# Minibinder design review: a Copia-like N-terminal domain protein

The target is the Retrotransposon Copia-like N-terminal domain-containing protein from the NPAAA clade.

Target sequence: MSSTTQSLKITDPRSPFFLHPSDHPSVILTTVLLHGQTNYENWAKLMRNALKAKNKLDFILGNAIAPTDKASDEAYAWSLCNSMINSWIHNTIDPKLKSYIKCFETAKGLWDDLKE

Starting binder: PSELRKELEERLKKASEKQKKYIKKLIKKVEKLEKEGKSELIEDIASMLKTYDFLKGDKEAQKAYARIMKKAFPRMKLAASIMKGLVEAQ

The two are predicted to dock like this:
Amino acid sequence: MSSTTQSLKITDPRSPFFLHPSDHPSVILTTVLLHGQTNYENWAKLMRNALKAKNKLDFILGNAIAPTDKASDEAYAWSLCNSMINSWIHNTIDPKLKSYIKCFETAKGLWDDLKE
Amino acid sequence: PSELRKELEERLKKASEKQKKYIKKLIKKVEKLEKEGKSELIEDIASMLKTYDFLKGDKEAQKAYARIMKKAFPRMKLAASIMKGLVEAQ
């Protein structure tokens, strides 16, 4: 078995593309809600730690590169991971702020927008 | 009865005839797991159902999720196949 394979990205738990059955859009990564600028750094620290624990930190760092074959299962896994991470982020945002949050296809896009 | 089985029974009431057979299969699987005390597998199936609902309106993504789960988790193969059947019965 080769040490590098694209077909193993979705079956290898060490891969950021790996989707555990317990990963679903309603997961709550932290109970600390983002209220605004004053608690952003605390919220962001907790979110980064939670994403690292799920091996998904690379998606908000911009290191999870979209596969070139859009019909591949790897491409679908990449897209689903981005959508799930966006859902997880939205689950930690104060409902009063949600109307101001832009829509993004990527977790990195959403994450970078919240820094501001 | 588990929370998942209650949810599935509510879905059965609203299901089309095509969908009913797949929901009944899933209920039988969950009942067996309840008798075996396999609560972690029941929670995993409930989580997969939430993900399928999240992907509603995108049949290709739902099918891909089923393929991914079958490849990565042989123990979820039957549940993923049933959920794929539900997608095709919509």

Every structure here is predicted, and every judgment of binding is computed from the modelled interface rather than measured.

## Round 1: p.Glu60Met

The starting binder is the first baseline, and its Glu60, in helix 4, only grazes target Tyr76. Swapping in methionine leaves predicted binding essentially unchanged. Met60 is just as marginal, so its hydrophobic side chain probably finds little to bury.

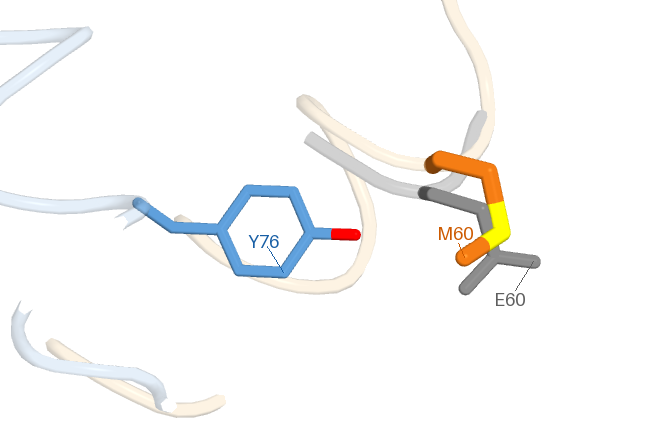
The p.Glu60Met swap near target Tyr76, with the old side chain gray, the new one orange and target residues blue. Only one of the repeated predictions is pictured each time, with dashes for its possible hydrogen bonds; some don't hold up in repeat predictions, and the text doesn't count them.

## Round 2: p.Phe54His/p.Leu55Phe

In binder helix 3, Phe54 rests against target Pro25 and Ser83, and Leu55 against target Leu80. The pair of swaps is predicted to be neutral, so the baseline stays. His54 keeps Pro25 and hydrogen-bonds to target Ser87, Phe55 covers Leu80 and Ser83, and binder Thr51 reaches Pro25. The contacts may be redistributed more than improved.

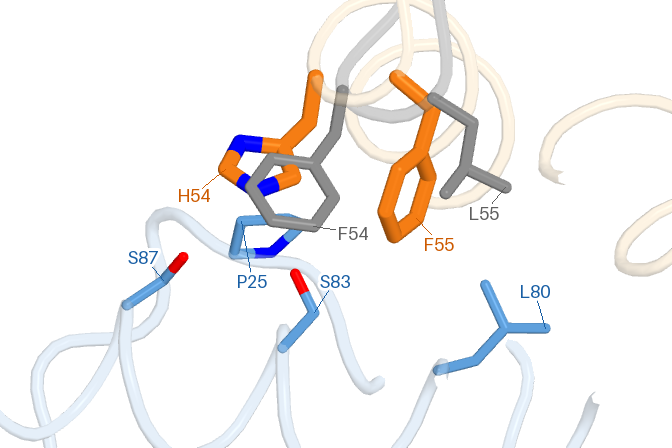
The p.Phe54His/p.Leu55Phe swaps with target Pro25, Leu80, Ser83 and Ser87.

## Round 3: p.Thr51Ser

Binder Thr51, in helix 3, sits against target Leu80 and Met84. With serine, the design is predicted to bind worse. Ser51 only brushes target Asp23, His24, Pro25 and Met84, suggesting that threonine's methyl group supplies useful nonpolar contact.

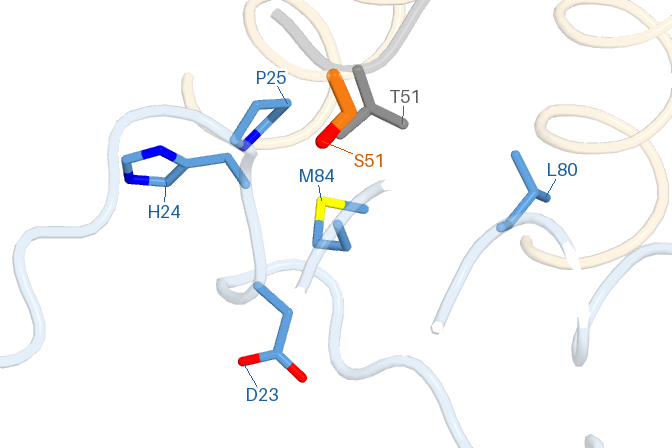
The p.Thr51Ser swap with target Asp23, His24, Pro25, Leu80 and Met84.

## Round 4: p.Lys50Ile/p.Phe73Leu

Binder Lys50 lies along target His24, while Phe73, in a binder loop, spans target Phe18 through Pro21. The predicted effect is negligible, and neither swap is kept. Ile50 retains His24, but Leu73 holds only Phe18 and Pro21. Binder Ala72 shifts from target Thr11 to Phe18, and binder Ser47 loses its hydrogen bonds to the target backbone. These contacts seem to have some latitude.

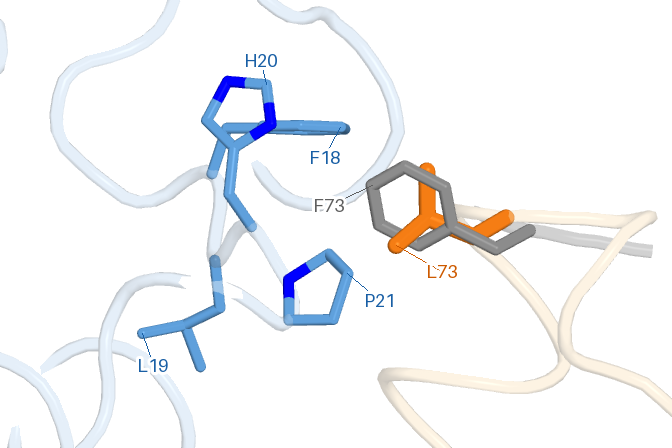
The p.Phe73Leu swap with target Phe18, Leu19, His20 and Pro21.

## Round 5: p.Ala72Lys

Binder Ala72, in helix 4, nestles against target Thr11. Lysine brings a large predicted loss. The complex can no longer be modelled with confidence, so new contacts cannot be assigned. A long, charged side chain plausibly has no room here.

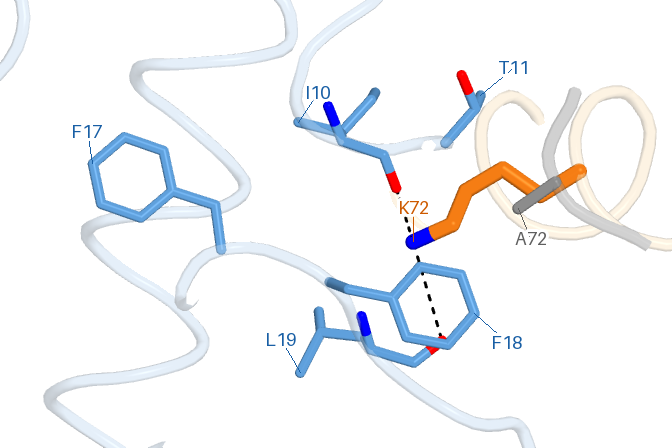
The p.Ala72Lys swap with target Ile10, Thr11, Phe17, Phe18 and Leu19.

## Round 6: p.Phe54Tyr/p.Lys71His

Binder Phe54 contacts target Pro25 and Ser83, and binder Lys71 forms a salt bridge with target Asp73. Together the swaps have a negative predicted effect. Tyr54 keeps only Pro25, while His71 gives up the bridge and just skims target Thr11. Shorter and mostly uncharged, histidine is a poor stand-in for lysine, though either swap could be responsible.

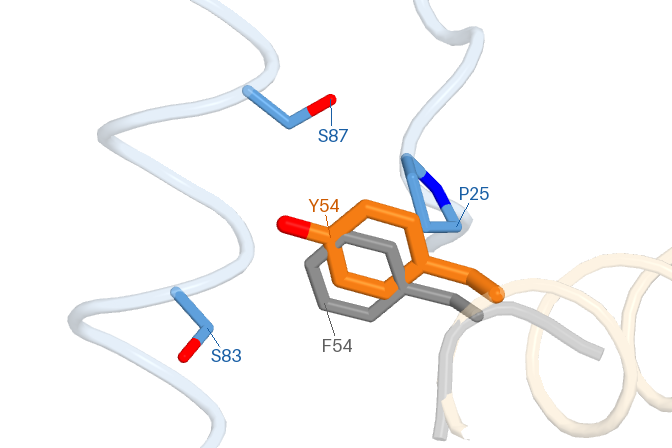
The p.Phe54Tyr swap with target Pro25, Ser83 and Ser87.

## Round 7: p.Asp58Asn/p.Ser81Asn

Neither Asp58, in a binder loop, nor Ser81, in binder helix 5, has a consistent target partner. Predicted binding holds level, and the baseline stands. The asparagines also make no lasting contact, which likely explains the indifference.

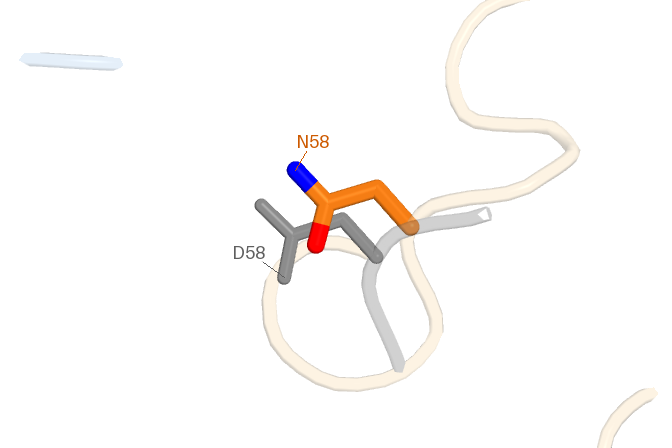
The p.Asp58Asn swap, with no target residue near enough to draw.

## Round 8: p.Lys50Tyr

Here binder Lys50, the neighbor of target His24, changes alone. The result is a predicted loss. Tyr50 still meets His24, but binder Met69 loses target Pro21. The broad ring may nudge the binder out of position without adding a partner.

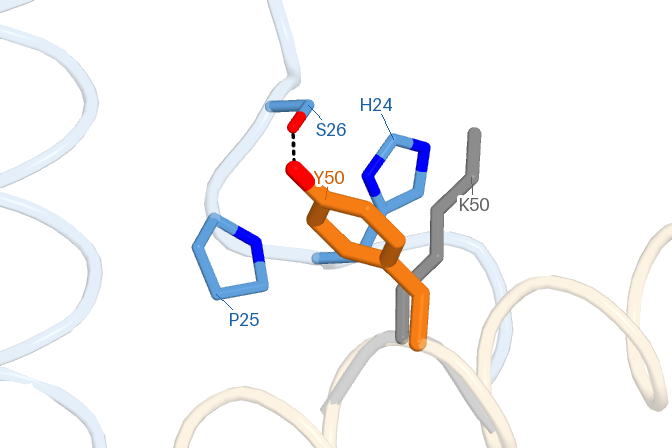
The p.Lys50Tyr swap with target His24, Pro25 and Ser26.

## Round 9: p.Ala64Val

Binder Ala64, in helix 4, faces target Tyr76. The valine variant is predicted to bind worse, even though Val64 touches target Asp73 as well as Tyr76. The contacts alone do not explain this; crowding or valine's weaker preference for helices might.

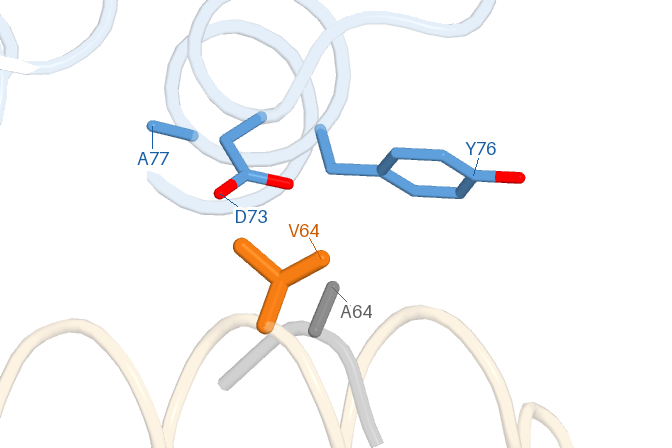
The p.Ala64Val swap with target Asp73, Tyr76 and Ala77.

## Round 10: p.Asp44Tyr

Binder Asp44, in helix 3, contacts only target Pro21. Tyrosine gives a predicted gain and enters the baseline. Tyr44 extends across target His20, Pro21 and Ser22. Aromatic rings pair well with proline and histidine, so this one probably covers the loop better than a short carboxylate can.

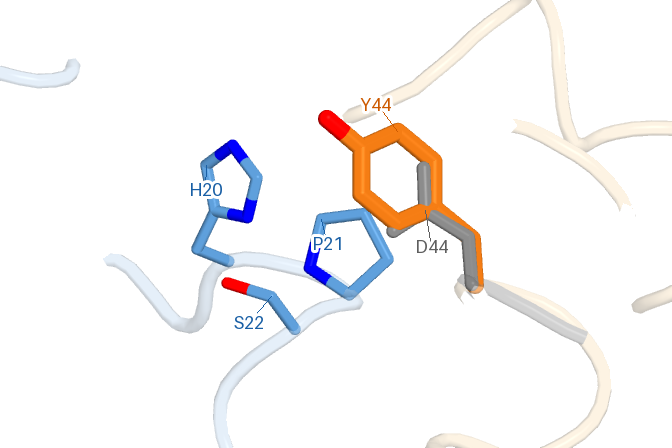
The p.Asp44Tyr swap with target His20, Pro21 and Ser22.

## Round 11: p.Ser47Gln/p.Leu55Asn

Binder Ser47 hydrogen-bonds to the backbone of target Pro21 and Ser22 and lies against Ser22 and His24; binder Leu55 contacts target Leu80. The predicted effect is negative. Gln47 keeps its neighbors without the hydrogen bonds, and Asn55 scarcely reaches Leu80. Binder Tyr44, Arg67 and Met69 also shed contacts. A polar amide likely suits Leu80 poorly, but the two swaps cannot be separated.

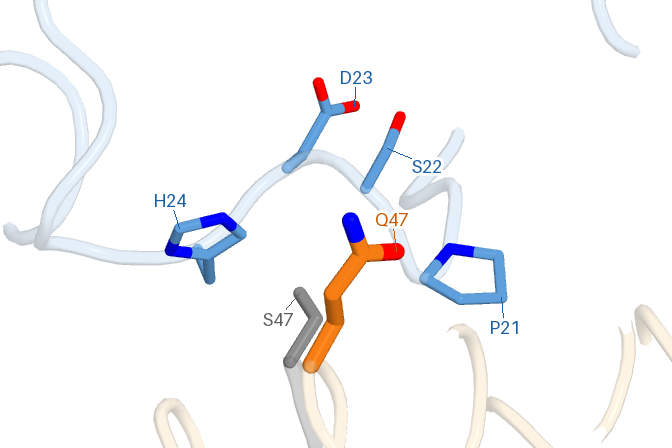
The p.Ser47Gln swap with target Pro21, Ser22, Asp23 and His24.

## Round 12: p.Tyr44Arg

Binder Tyr44 covers target His20, Pro21 and Ser22. Replacing it with arginine is predicted to worsen binding. Arg44 retains only Pro21, and contacts lapse between binder Arg67 and target Asp73, and between binder Ile68 and target Tyr76. With both aspartate and arginine trailing tyrosine, the ring seems to matter more than length or charge.

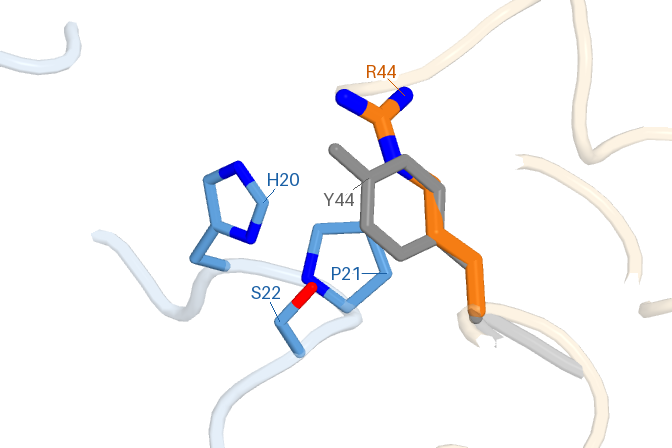
The p.Tyr44Arg swap with target His20, Pro21 and Ser22.

## Round 13: p.Thr51Phe

In the current baseline, binder Thr51 hydrogen-bonds to the backbone of target Asp23. The phenylalanine variant is predicted to bind better and becomes the baseline. Phe51 trades that bond for contact with target His24, Pro25, Leu80 and Met84, and binder Ile68 picks up target Asp73. The ring appears to fill a largely nonpolar space between the target's loop and helix.

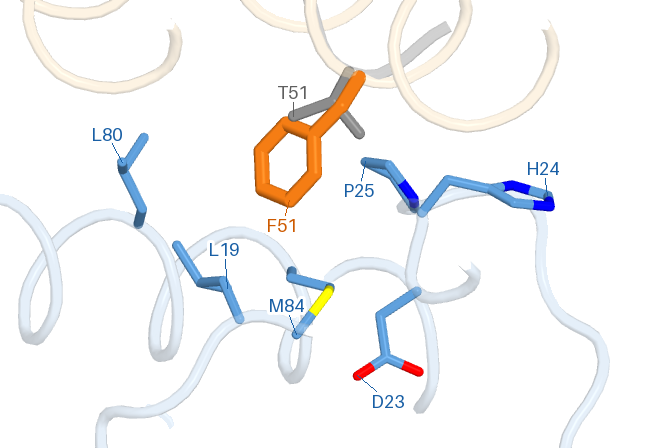
The p.Thr51Phe swap with target Leu19, Asp23, His24, Pro25, Leu80 and Met84.

## Round 14: p.Phe51Ile

Binder Phe51 bridges target His24 and Pro25 to Leu80 and Met84. A predicted loss follows the swap to isoleucine. Ile51 misses Met84, and although binder Phe54 and Glu60 gain contacts, binder Ser47 loses target Ser22 and binder Met48 loses target Pro21. Being hydrophobic is apparently not enough without the ring's reach.

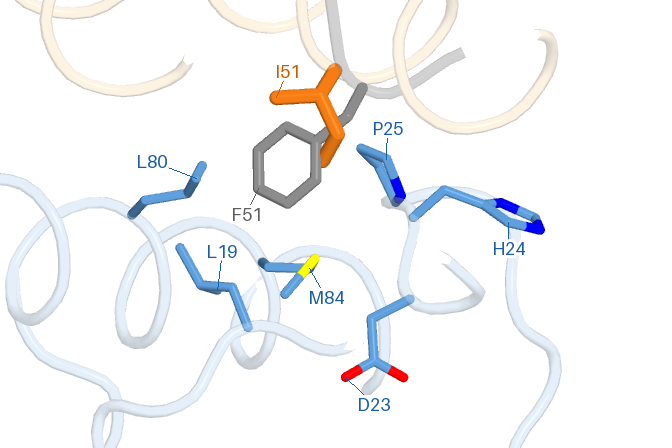
The p.Phe51Ile swap with target Leu19, Asp23, His24, Pro25, Leu80 and Met84.

## Round 15: p.Ser47Gly

Binder Ser47 again starts out hydrogen-bonded to the backbone of target Pro21 and Ser22. Glycine makes little predicted difference and is not adopted. Gly47 merely skirts target Pro21 and His24, and binder Phe73 loses target Leu19. The serine's hydrogen bonds therefore look dispensable.

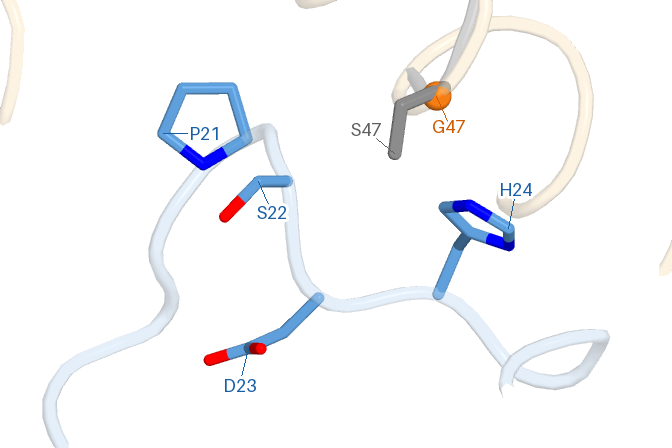
The p.Ser47Gly swap with target Pro21, Ser22, Asp23 and His24.

## Round 16: p.Tyr65Lys

Binder Tyr65, in helix 4, leans on target Leu80. The lysine variant is predicted to bind about as well, leaving the baseline in place. Lys65 keeps Leu80, probably through its hydrocarbon stem. Binder Ala72 gains target Phe18, while binder Ser47 loses its backbone hydrogen bonds and binder Met48 loses target Pro21.

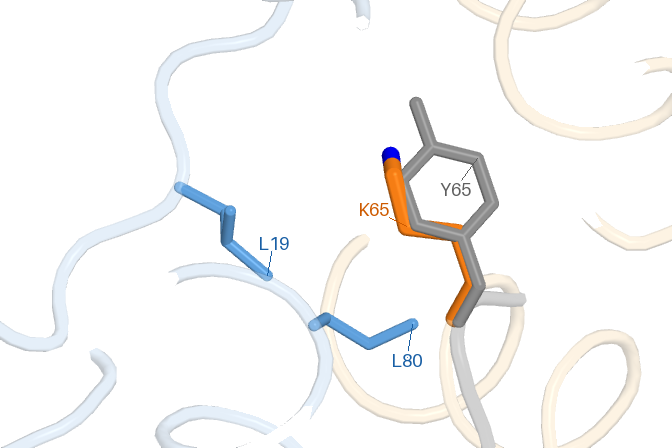
The p.Tyr65Lys swap with target Leu19 and Leu80.

## Round 17: p.Met48Leu

Binder Met48, in helix 3, touches target Pro21. With leucine, the predicted effect is negative. Leu48 has no regular target partner, and binder Ser47 loses its hydrogen bond to target Ser22. Both contacts lapse harmlessly in round 16, so an awkward fit of the branched side chain may be the better explanation.

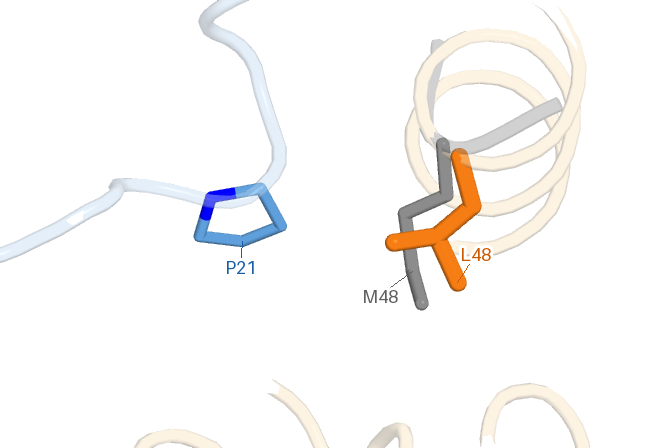
The p.Met48Leu swap with target Pro21.

## Round 18: p.Met48Ser/p.Ala61Phe

Binder Met48 contacts target Pro21, while Ala61, in binder helix 4, hardly reaches target Leu80. The combination is a predicted gain, and both swaps join the baseline. Ser48 only grazes Pro21, but Phe61 spreads over target Tyr76, Ser79 and Leu80. Binder Glu60 now lies against Tyr76 and hydrogen-bonds to it. Greater coverage of the target helix is a plausible cause, although neither swap is tested alone.

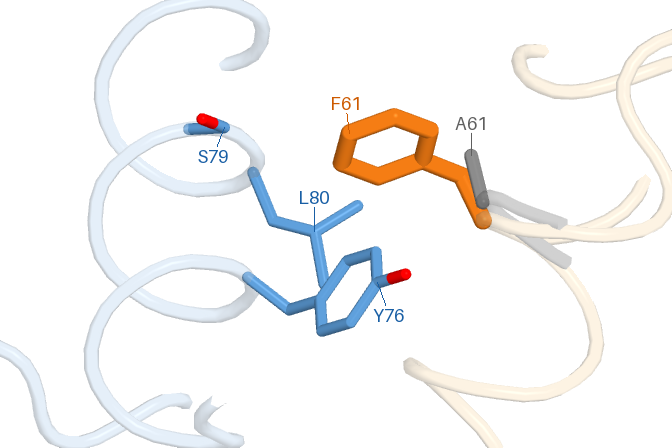
The p.Ala61Phe swap with target Tyr76, Ser79 and Leu80.

## Round 19: p.Leu4Glu

Binder Leu4, in helix 1, makes no sustained contact with the target. The glutamate variant is predicted to bind worse. Glu4 makes none either, though binder Arg67 fits less closely against target Asp73. The interface offers little explanation; a charge here might disturb the binder's own fold.

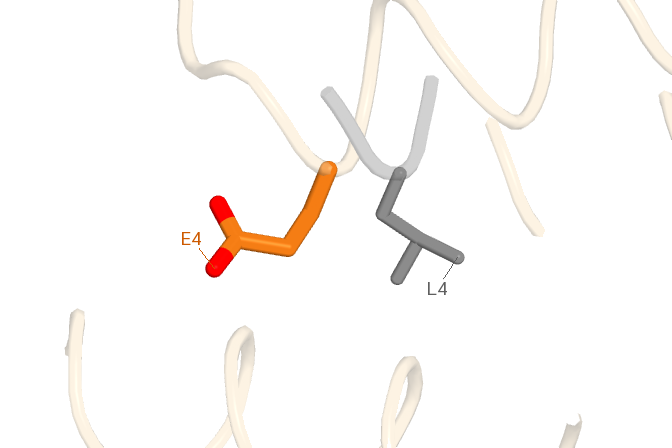
The p.Leu4Glu swap, with no target residue close enough to show.

## The resulting design

The best design is the round 18 baseline, carrying p.Asp44Tyr/p.Met48Ser/p.Thr51Phe/p.Ala61Phe. It is predicted to bind far better than the starting binder, and its interface is modelled with confidence.

Final binder: PSELRKELEERLKKASEKQKKYIKKLIKKVEKLEKEGKSELIEYIASSLKFYDFLKGDKEFQKAYARIMKKAFPRMKLAASIMKGLVEAQ

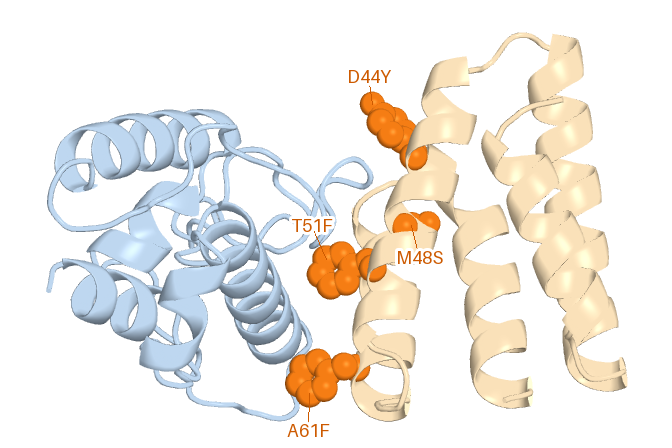
The whole final complex, with the target pale blue, the binder pale orange and the side chains that differ from the start as orange spheres.

## What this target wants

The predictions favor aromatic coverage of the target's Leu19–Pro25 loop and the helix face from Tyr76 to Met84. The clearest cases are binder Tyr44, over the loop, and binder Phe51, between loop and helix. Binder Phe61 adds coverage around target Tyr76 and Leu80, with support only alongside Ser48.

The models also favor keeping alanine at binder positions 64 and 72. Nonpolar side chains at binder 54, 55 and 68, and the salt bridges from binder Arg67 and Lys71 to target Asp73, are sensible to retain, though none is tested in isolation. Binder positions 47 and 65 each tolerate a very different residue.

Above all, the predictions argue against lysine at binder position 72. They also disfavor arginine at 44, leucine at 48, tyrosine at 50, serine or isoleucine at 51, valine at 64 and glutamate at 4. Added bulk appears to pay only where there is open target surface for it to cover.